The target was a helix-turn-helix domain protein from Alphaproteobacteria.

Target sequence: MSAPQIIRTPGGEELVVLPRAEYEALVDRADHQAEDADDTAIYDARKAELAAGGVVLPPEVSAAILRGESRLKAIRNWRDETQLHLNFKTGISQGYLSDLESGRRTGTPETIAKLAQALNVPVEWLS

Starting nanobody, numbered sequentially along the chain: QVQLQESGGGLVQAGGSLRLSCAASGNSRSLDTMGWYRQAPGKEREFVAAINWDGNTEYADSVKGRFTISRDNAKNTVYLQMNSLKPEDTAVYYCASSGLSYWGQGTQVTVSS

Folding the sequences together gives this model.
């Protein structure tokens, strides 16, 4: 088949019809790409930990950092903390927290220390 | 300088309700977010709820669905409506400003079984 068939369900969903062999080939390629990406992410997470002076972060945090989250955001999510709760605990505004997490601003040592204390993590995890 | 004054505590039977108030006086940006902590005998203070100026809220898991924080910005007052109270809710409830810079004196809530 040179082009796949497309079926629209009554709910507006579009479905694609393929020969079974083509479907299985696509799944196999996706599995290999997902598997390779997972291996690369683990390797890159370990490399990032070593580059940070050998500080070992929880695996979930390291993976989030590799996906593009800032250290602050990754650790905050890992602690199940909201920006509002951090604002309440630290007095650091939600706007400033957002700027820190996006990289638009760099926190002072004093601000980083407040955040580390509020998140109950070593300050080295946020440097 | 900011002063925070709690009111509304008392003795209530399990399943009952109480409404706490926290009136703030003075000017500070720390009043943009206000909230409640509580401390039971022999335990550390624990977070209960917070609300920012825009009305966004956060709750501790232990009180979600039972407690509601609200504020009246014109009166500079924050409220904690506590429903379906349990003996485990017995504590001194403290109002606090963001950064935990200012605290009220606390109001006792006692829930009898």
């Amino acid at each position: 088949m040179s082009a796949p068939q497309i079926i629209r369900t009554p709910g507006g969903e579009e479905l694609v019809v393929l020969p079974r062999a083509e479907y299985e080939a696509l799944v196999d390629r996706a599995d290999h790409q997902a598997e390779d990406a997972d291996d690369t992410a683990i390797y890159d997470a370990r490399k990032a930990e070593l580059a940070a002076g050998g500080v070992v972060l929880p695996p979930e945090v390291s993976a989030a950092i590799l996906r593009g989250e800032s250290r602050l955001k990754a650790i905050r999510n890992w602690r199940d903390e909201t920006q509002l709760h951090l604002n309440f605990k630290t007095g650091i505004s939600q706007g400033y927290l957002s700027d820190l997490e996006s990289g638009r601003r760099t926190g002072t040592p004093e601000t980083i220390a407040k955040l580390a204390q509020a998140l109950n993590v070593p300050v080295e995890w946020l440097s | 300088q900011v002063q925070l004054q709690e009111s509304g505590g008392g003795l209530v039977q399990a399943g009952g309700s109480l409404r706490l108030s926290c009136a703030a006086s003075g000017n500070s940006r720390s009043l943009d977010t206000m909230g409640w902590y509580r401390q039971a005998p022999g335990k550390e203070r624990e977070f209960v709820a917070a609300i920012n100026w825009d009305g966004n809220t956060e709750y501790a898991d232990s009180v979600k669905g039972r407690f509601t924080i609200s504020r009246d910005n014109a009166k500079n007052t924050v409220y904690l409506q506590m429903n379906s109270l349990k003996p485990e809710d017995t504590a001194v409830y403290y109002c606090a400003s963001s950064g935990l810079s200012y605290w009220g004196q606390g109001t006792q809530v006692t829930v009898s079984s």

All structures and outcomes reported here were predicted computationally, and none was checked by experiment.

## Mutant 1: Gly99Leu

With Gly99Leu in CDR3, the binder was predicted to bind far worse than the starting design. Its Gly99 had formed a main-chain hydrogen bond with Phe88, in a helix of the target, whereas the mutant could not be placed reliably. Glycine permits close approaches and backbone angles that other residues disfavour, and the bond may have depended on that freedom. The starting design remained the running best.

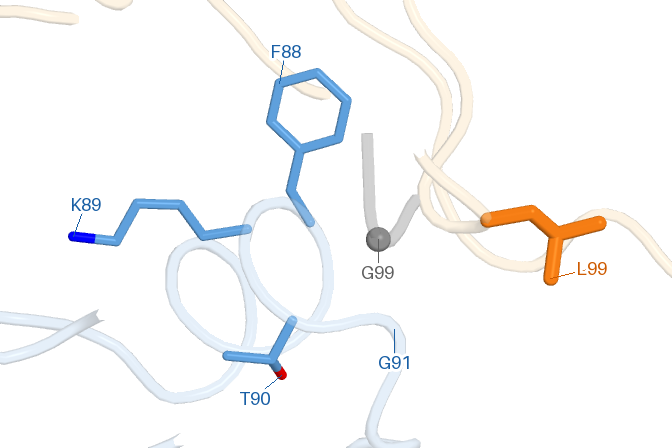
Gly99Leu overlaid on the earlier pose near target Phe88, Lys89, Thr90 and Gly91, with the old side chain in gray, the new one in orange and target residues in blue. Dashes in these pictures mark polar contacts in a single prediction; the description keeps to bonds found in a majority of the models.

## Mutant 2: Ser98Ala

Against the running best, the CDR3 mutant Ser98Ala won on predicted affinity. The serine had rested against target Phe88; the alanine only grazed Asn87, Phe88 and Gly91, while the binder's Thr33 gained contact with target Leu84. Removing the hydroxyl may have spared a polar group from partial burial and let the neighbouring loop settle closer. This mutant became the running best.

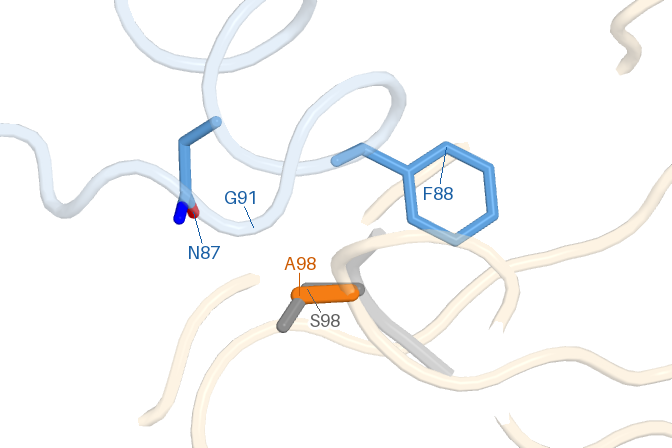
Ser98Ala beside target Asn87, Phe88 and Gly91.

## Mutant 3: Asn56Asp and Ser101Asp

The mutant combining Asn56Asp in CDR2 with Ser101Asp in CDR3 appeared, in the predictions, to be an improvement. Binder position 56 brushed target Leu84 both before and after, and position 101 had no persistent partner in either form, so the contacts did not explain the gain. The added negative charge may have acted at longer range, but neither mutation could be credited separately. Both were carried forward.

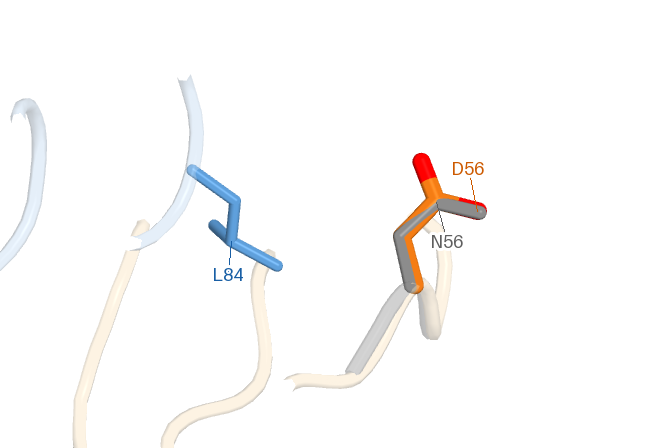
Asn56Asp beside target Leu84.

## Mutant 4: Asp56His

The CDR2 mutant Asp56His was compared with the running best, and its predicted binding was weaker. Like the aspartate, the histidine made only marginal contact with target Leu84, leaving the difference without an evident structural cause. A small, negatively charged side chain may have suited this edge of the interface better than a largely neutral ring. Asp56 was retained.

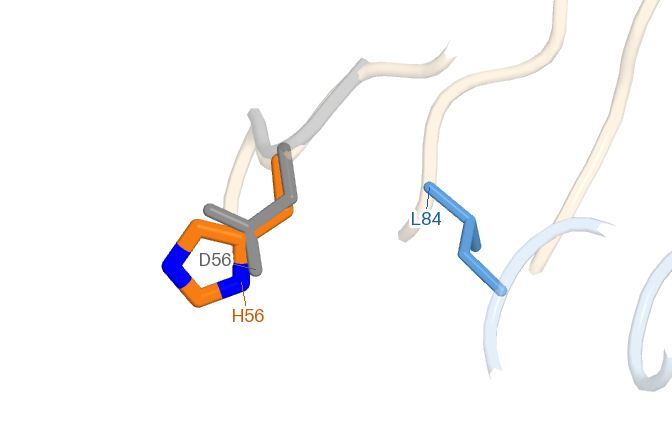
Asp56His beside target Leu84.

## Mutant 5: Leu100Asp

For Leu100Asp in CDR3, predicted binding was essentially flat. The leucine had lain against target Phe88 and Lys89, whereas the aspartate kept no lasting contact, even with the oppositely charged lysine. Elsewhere in the binder, Thr33 gained packing against target Asn87, and Ala98 against Phe88. These adjustments may have offset the lost hydrophobic surface, suggesting that the leucine was not essential. The mutation was not adopted.

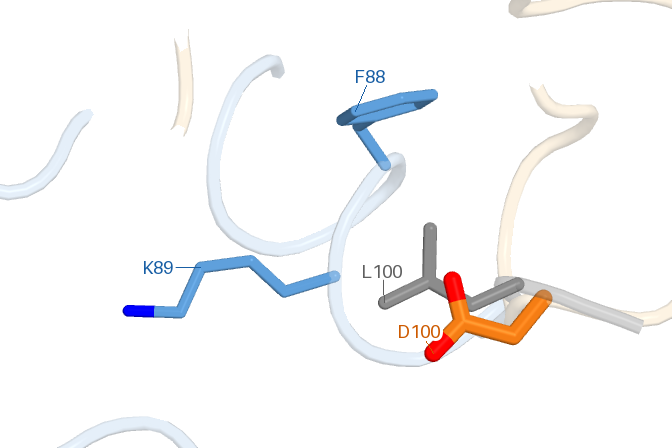
Leu100Asp beside target Phe88 and Lys89.

## Mutant 6: Ser97Glu

Modelled against the target, the CDR3 mutant Ser97Glu showed no appreciable change in affinity. Serine and glutamate each made only glancing contact with target Phe88, although the binder's Ala98 now lay more firmly against that residue. Tolerance of a longer, charged side chain suggested that position 97 pointed largely away from the interface. The running best kept Ser97.

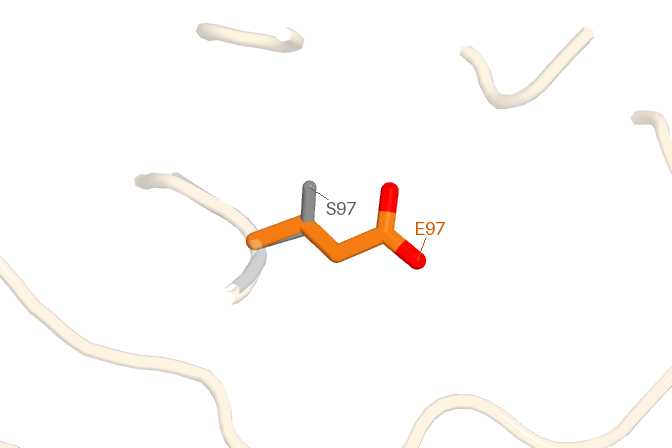
Ser97Glu, with no target residue near enough to be drawn.

## Mutant 7: Gly35Val

With Gly35Val in CDR1, the binder was expected to bind far worse. The glycine had lain just within reach of target Phe88, and no dependable arrangement of the complex emerged with valine. Binder residues Thr33, Tyr37, Phe47, Ala50 and Ala96 surrounded this phenylalanine, so Gly35 probably formed the floor of a pocket, where a branched side chain would take up space needed by the ring. The mutation was discarded.

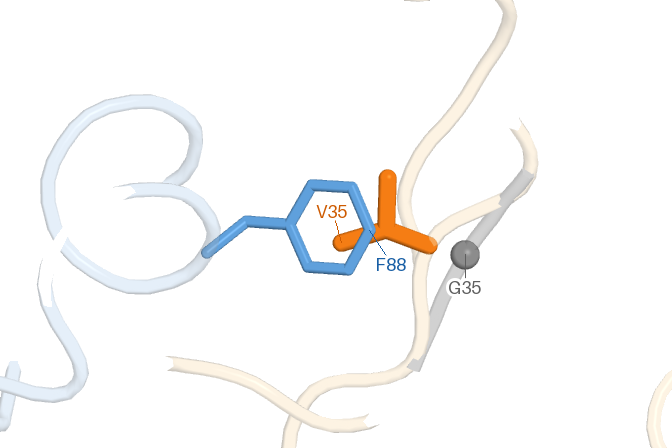
Gly35Val overlaid on the earlier pose, with target Phe88.

## Mutant 8: Gly35Leu

Relative to the running best, Gly35Leu lost heavily on predicted affinity. The light contact between this CDR1 glycine and target Phe88 again gave way to an uncertain binding mode. Leucine branches farther from the backbone than valine and is ordinarily a good partner for an aromatic ring, so the difficulty appeared to be volume more than shape or polarity. Gly35 was kept.

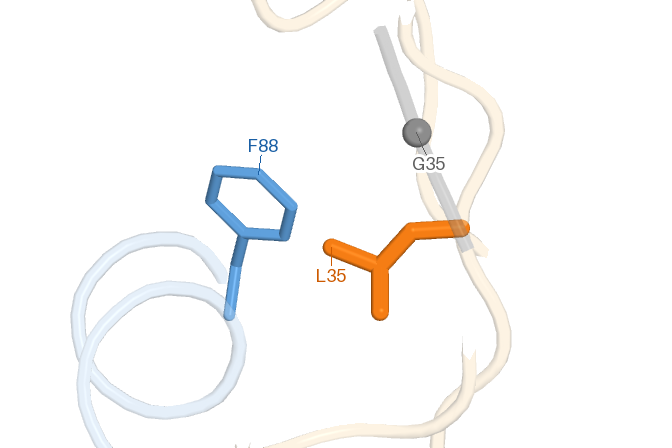
Gly35Leu with target Phe88.

## Mutant 9: Gly35Asn and Leu100Tyr

The mutant pairing Gly35Asn in CDR1 with Leu100Tyr in CDR3 looked, in the models, like a large step backward. Binder Gly35 had skirted target Phe88 and Leu100 had leaned on Phe88 and Lys89, but the new contacts could not be established. Given the preceding results, asparagine crowding the pocket was the likelier cause, although the tyrosine's effect was not isolated. Neither mutation was kept.

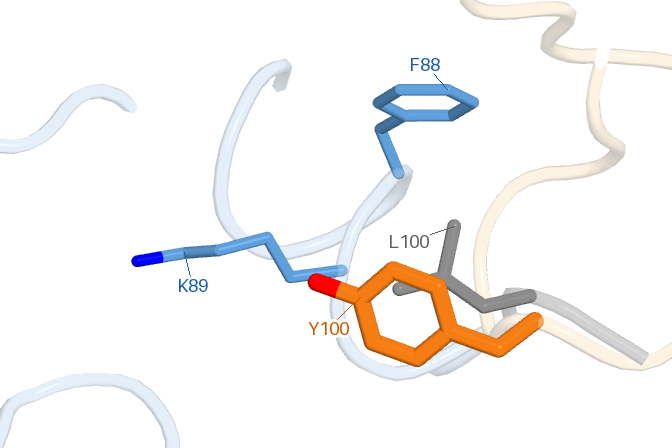
Leu100Tyr overlaid on the earlier pose, with target Phe88 and Lys89.

## Mutant 10: Ala98Thr

When the CDR3 mutant Ala98Thr was set against the running best, its predicted binding was judged worse. Threonine kept the same faint contacts with target Asn87, Phe88 and Gly91, but the binder's Thr33 lost the packing against target Leu84 that had appeared with alanine. Since both serine and threonine fared worse than alanine, this position seemed to prefer a small side chain without a hydroxyl. Ala98 stayed.

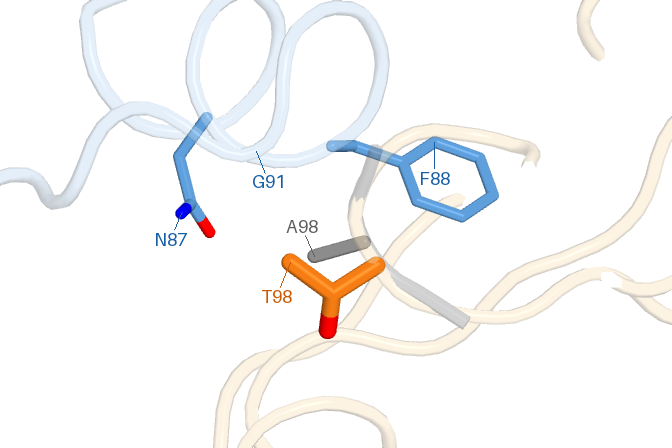
Ala98Thr beside target Asn87, Phe88 and Gly91.

## Mutant 11: Glu58Thr

For Glu58Thr in CDR2, predicted binding was up. In the running best, the glutamate had rested against target Thr82 and Leu84 without forming a hydrogen bond. The threonine hydrogen-bonded to Thr82, in a target loop, and packed against the helical Leu84 and His85. Its hydroxyl and methyl group plausibly matched this mixed polar and nonpolar patch better than a long, charged side chain. The mutant became the running best, retaining Ala98, Asp56 and Asp101.

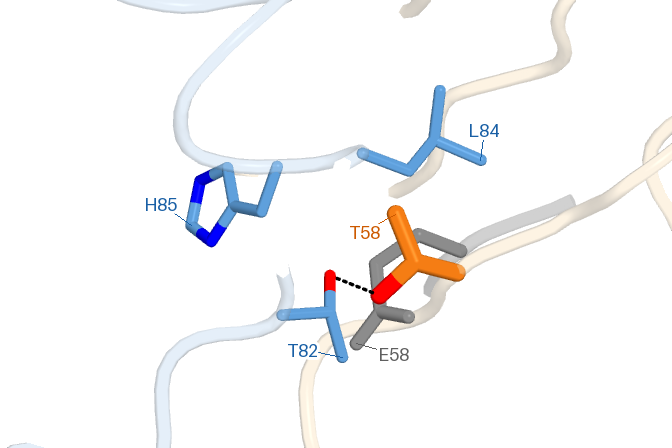
Glu58Thr beside target Thr82, Leu84 and His85.

## Mutant 12: Gly99Thr

Evaluated against the target, the CDR3 mutant Gly99Thr showed a large loss in computed affinity. The main-chain hydrogen bond to target Phe88 disappeared, and the threonine found no stable partner. The binder's Leu100 also came away from target Phe88 and Lys89, although Ala98 gained packing against Phe88. As Leu100Asp had shed those leucine contacts at little cost, the missing bond and an altered loop shape were the more probable causes. Gly99 was retained.

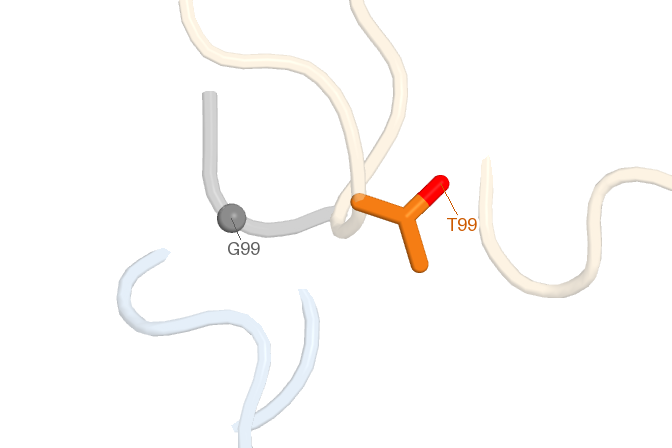
Gly99Thr, with the earlier binder overlaid on the new pose and no target residue near enough to be drawn.

## Mutant 13: Asn52Tyr and Ala98Asn

With Asn52Tyr in CDR2 and Ala98Asn in CDR3, the binder was predicted to bind much more weakly. Its Asn52 had packed against target Leu84 and hydrogen-bonded to Gln94, while Ala98 had lightly touched Asn87, Phe88 and Gly91. The models did not settle on a position for the mutant. Both mutations added bulk near the target helix, and either or both could have obstructed it. Neither was carried forward.

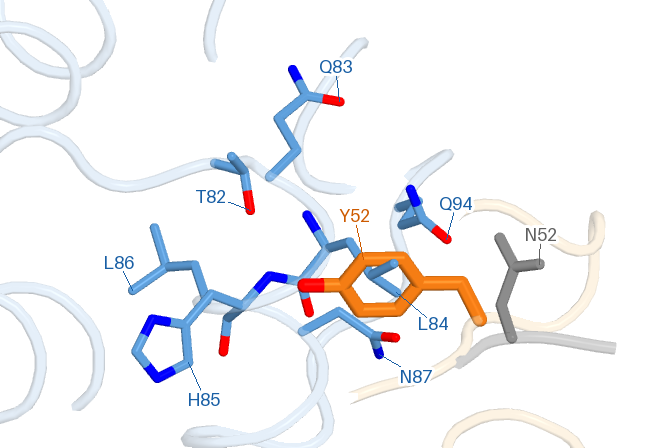
Asn52Tyr overlaid on the earlier pose, with target residues including Leu84, His85, Asn87 and Gln94.

## Mutant 14: Thr33Arg

Compared with the running best, the CDR1 mutant Thr33Arg lost by a wide margin on predicted affinity. The threonine had packed against target Leu84 and Phe88 and hydrogen-bonded to Asn87; with arginine, no credible complex was obtained. A long, charged side chain was probably unable to fit where a compact one had served both polar and nonpolar partners. Thr33 was kept.

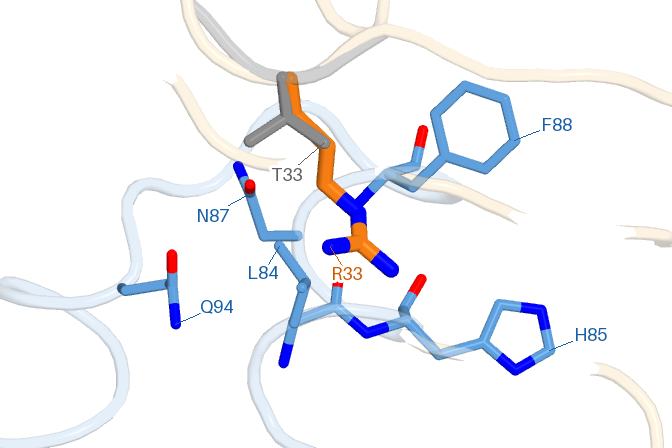
Thr33Arg overlaid on the earlier pose, with target Leu84, His85, Asn87, Phe88 and Gln94.

## Mutant 15: Gly35Trp

The CDR1 mutant Gly35Trp appeared to be a major setback for predicted binding. Whereas the glycine had bordered target Phe88, the tryptophan mutant had no well-defined placement. Aromatic rings can stack favourably, but only where there is room for both, and the indole presumably occupied the cavity that had received the phenylalanine. The running best was unchanged.

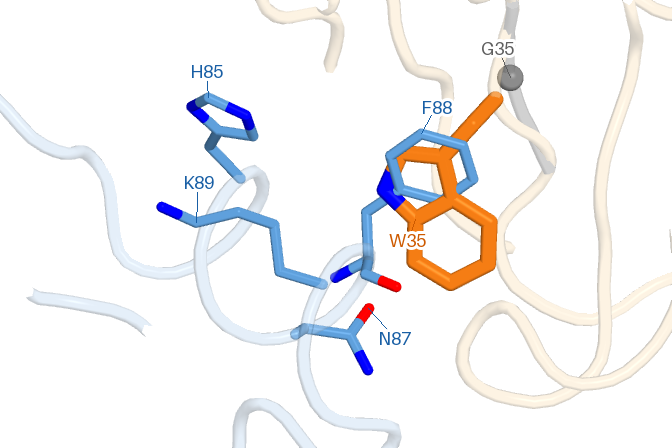
Gly35Trp overlaid on the earlier pose, with target His85, Asn87, Phe88 and Lys89.

## Mutant 16: Gly35Met and Ser97Met

The mutant carrying Gly35Met in CDR1 and Ser97Met in CDR3 was assessed against the running best, and its predicted binding was far poorer. Both original residues had only grazed target Phe88, and the mutant's orientation was unresolved. Position 97 had tolerated glutamate, whereas position 35 had tolerated no replacement, suggesting that even flexible methionine overfilled the pocket. The two effects were not separated, and both mutations were dropped.

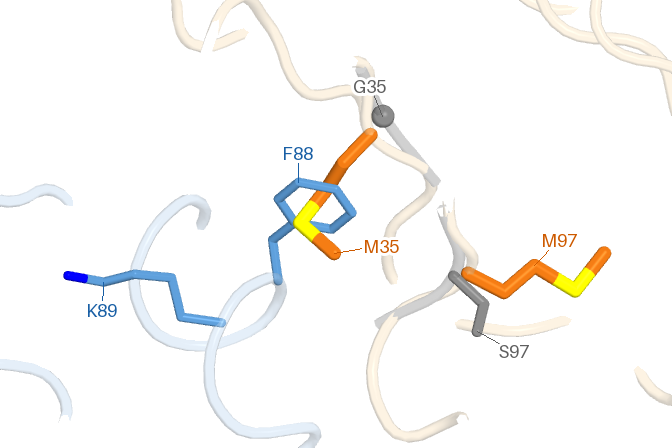
Gly35Met and Ser97Met overlaid on the earlier pose, with target Phe88 and Lys89.

## Mutant 17: Asn52Arg

For Asn52Arg in CDR2, predicted binding was down. The arginine preserved the asparagine's packing against target Leu84 and its hydrogen bond to Gln94, and added packing against Gln94, while the binder's Asp56 gained contact with Leu84. The contacts therefore did not account for the loss. Confining a flexible side chain and partly burying its charge may have cost more than the added surface returned. Asn52 was retained.

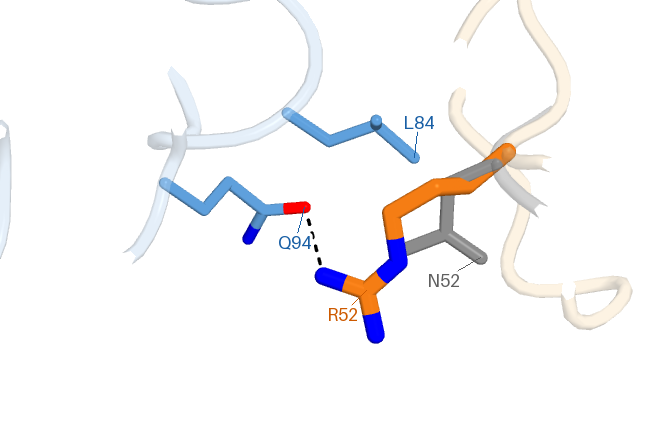
Asn52Arg beside target Leu84 and Gln94.

## Mutant 18: Gly99Gln

Modelled with the target, the CDR3 mutant Gly99Gln showed a steep fall in affinity. The glycine's main-chain bond to target Phe88 was lost, and the glutamine made no consistent contact. The binder's Leu100 also left Phe88, and its Thr58 lost the hydrogen bond to target Thr82, suggesting a disturbance beyond CDR3. The similar outcomes with leucine, threonine and glutamine pointed to a need for glycine itself, which was kept.

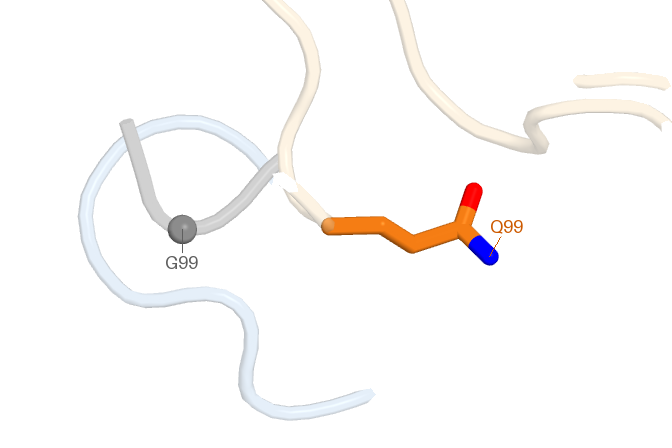
Gly99Gln, with the earlier binder overlaid on the new pose and no target residue near enough to be drawn.

## Mutant 19: Asn52Tyr and Thr57Leu

With Asn52Tyr and Thr57Leu, both in CDR2, the binder was expected to bind far worse. Its Asn52 had engaged target Leu84 and Gln94, and Thr57 had brushed Leu84, but the mutant yielded no trustworthy complex. Tyr52 was common to this mutant and mutant 13, so its rigid ring was the natural suspect, although it was never examined alone. Neither mutation was adopted.

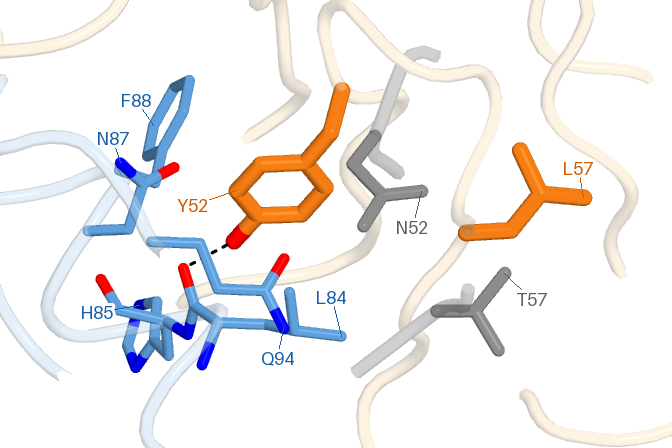
Asn52Tyr and Thr57Leu overlaid on the earlier pose, with target Leu84, His85, Asn87, Phe88 and Gln94.

## The resulting design and the target's preferences

The best design overall was mutant 11, carrying Asn56Asp, Glu58Thr, Ser98Ala and Ser101Asp. It was predicted to bind far better than the starting nanobody, although its interface was modelled with only moderate confidence.

Final sequence: QVQLQESGGGLVQAGGSLRLSCAASGNSRSLDTMGWYRQAPGKEREFVAAINWDGDTTYADSVKGRFTISRDNAKNTVYLQMNSLKPEDTAVYYCASAGLDYWGQGTQVTVSS

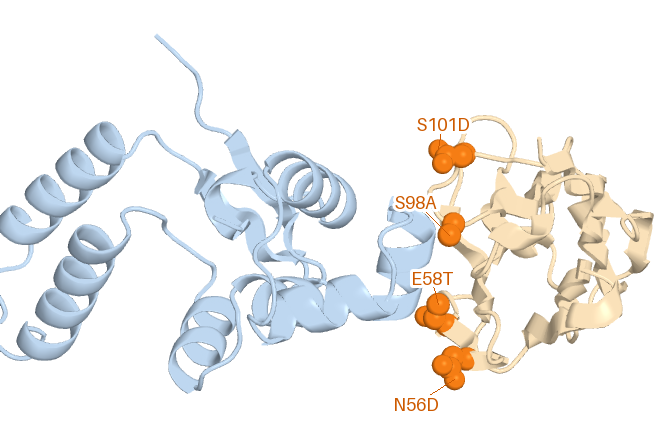
The final complex, with the target in pale blue, the binder in pale orange and side chains that differ from the start as orange spheres.

Above all, the predictions favoured a binder that left room for target Phe88. That residue was enclosed by the binder's Thr33, Ala50, Ala96 and Leu100 and the framework aromatics Tyr37 and Phe47, the last of which also met target His85. Glycine was favoured at binder position 35, apparently to keep this pocket open, and at position 99, where the main chain bonded to Phe88.

Around the pocket, the predictions favoured compact side chains. Binder Thr33, Asn52 and Thr58 hydrogen-bonded to target Asn87, Gln94 and Thr82 respectively, and all three packed against Leu84. Alanine was preferred at binder position 98, and aspartates at 56 and 101 helped as a pair, whereas positions 97 and 100 each tolerated an acidic residue without benefit. The binder's framework Asp61 lay close to target Asp80, a possible repulsion that was not explored. The changes to avoid, according to the models, were any side chain at binder position 35 or 99, histidine at 56, and added bulk at 33, 52 or 98.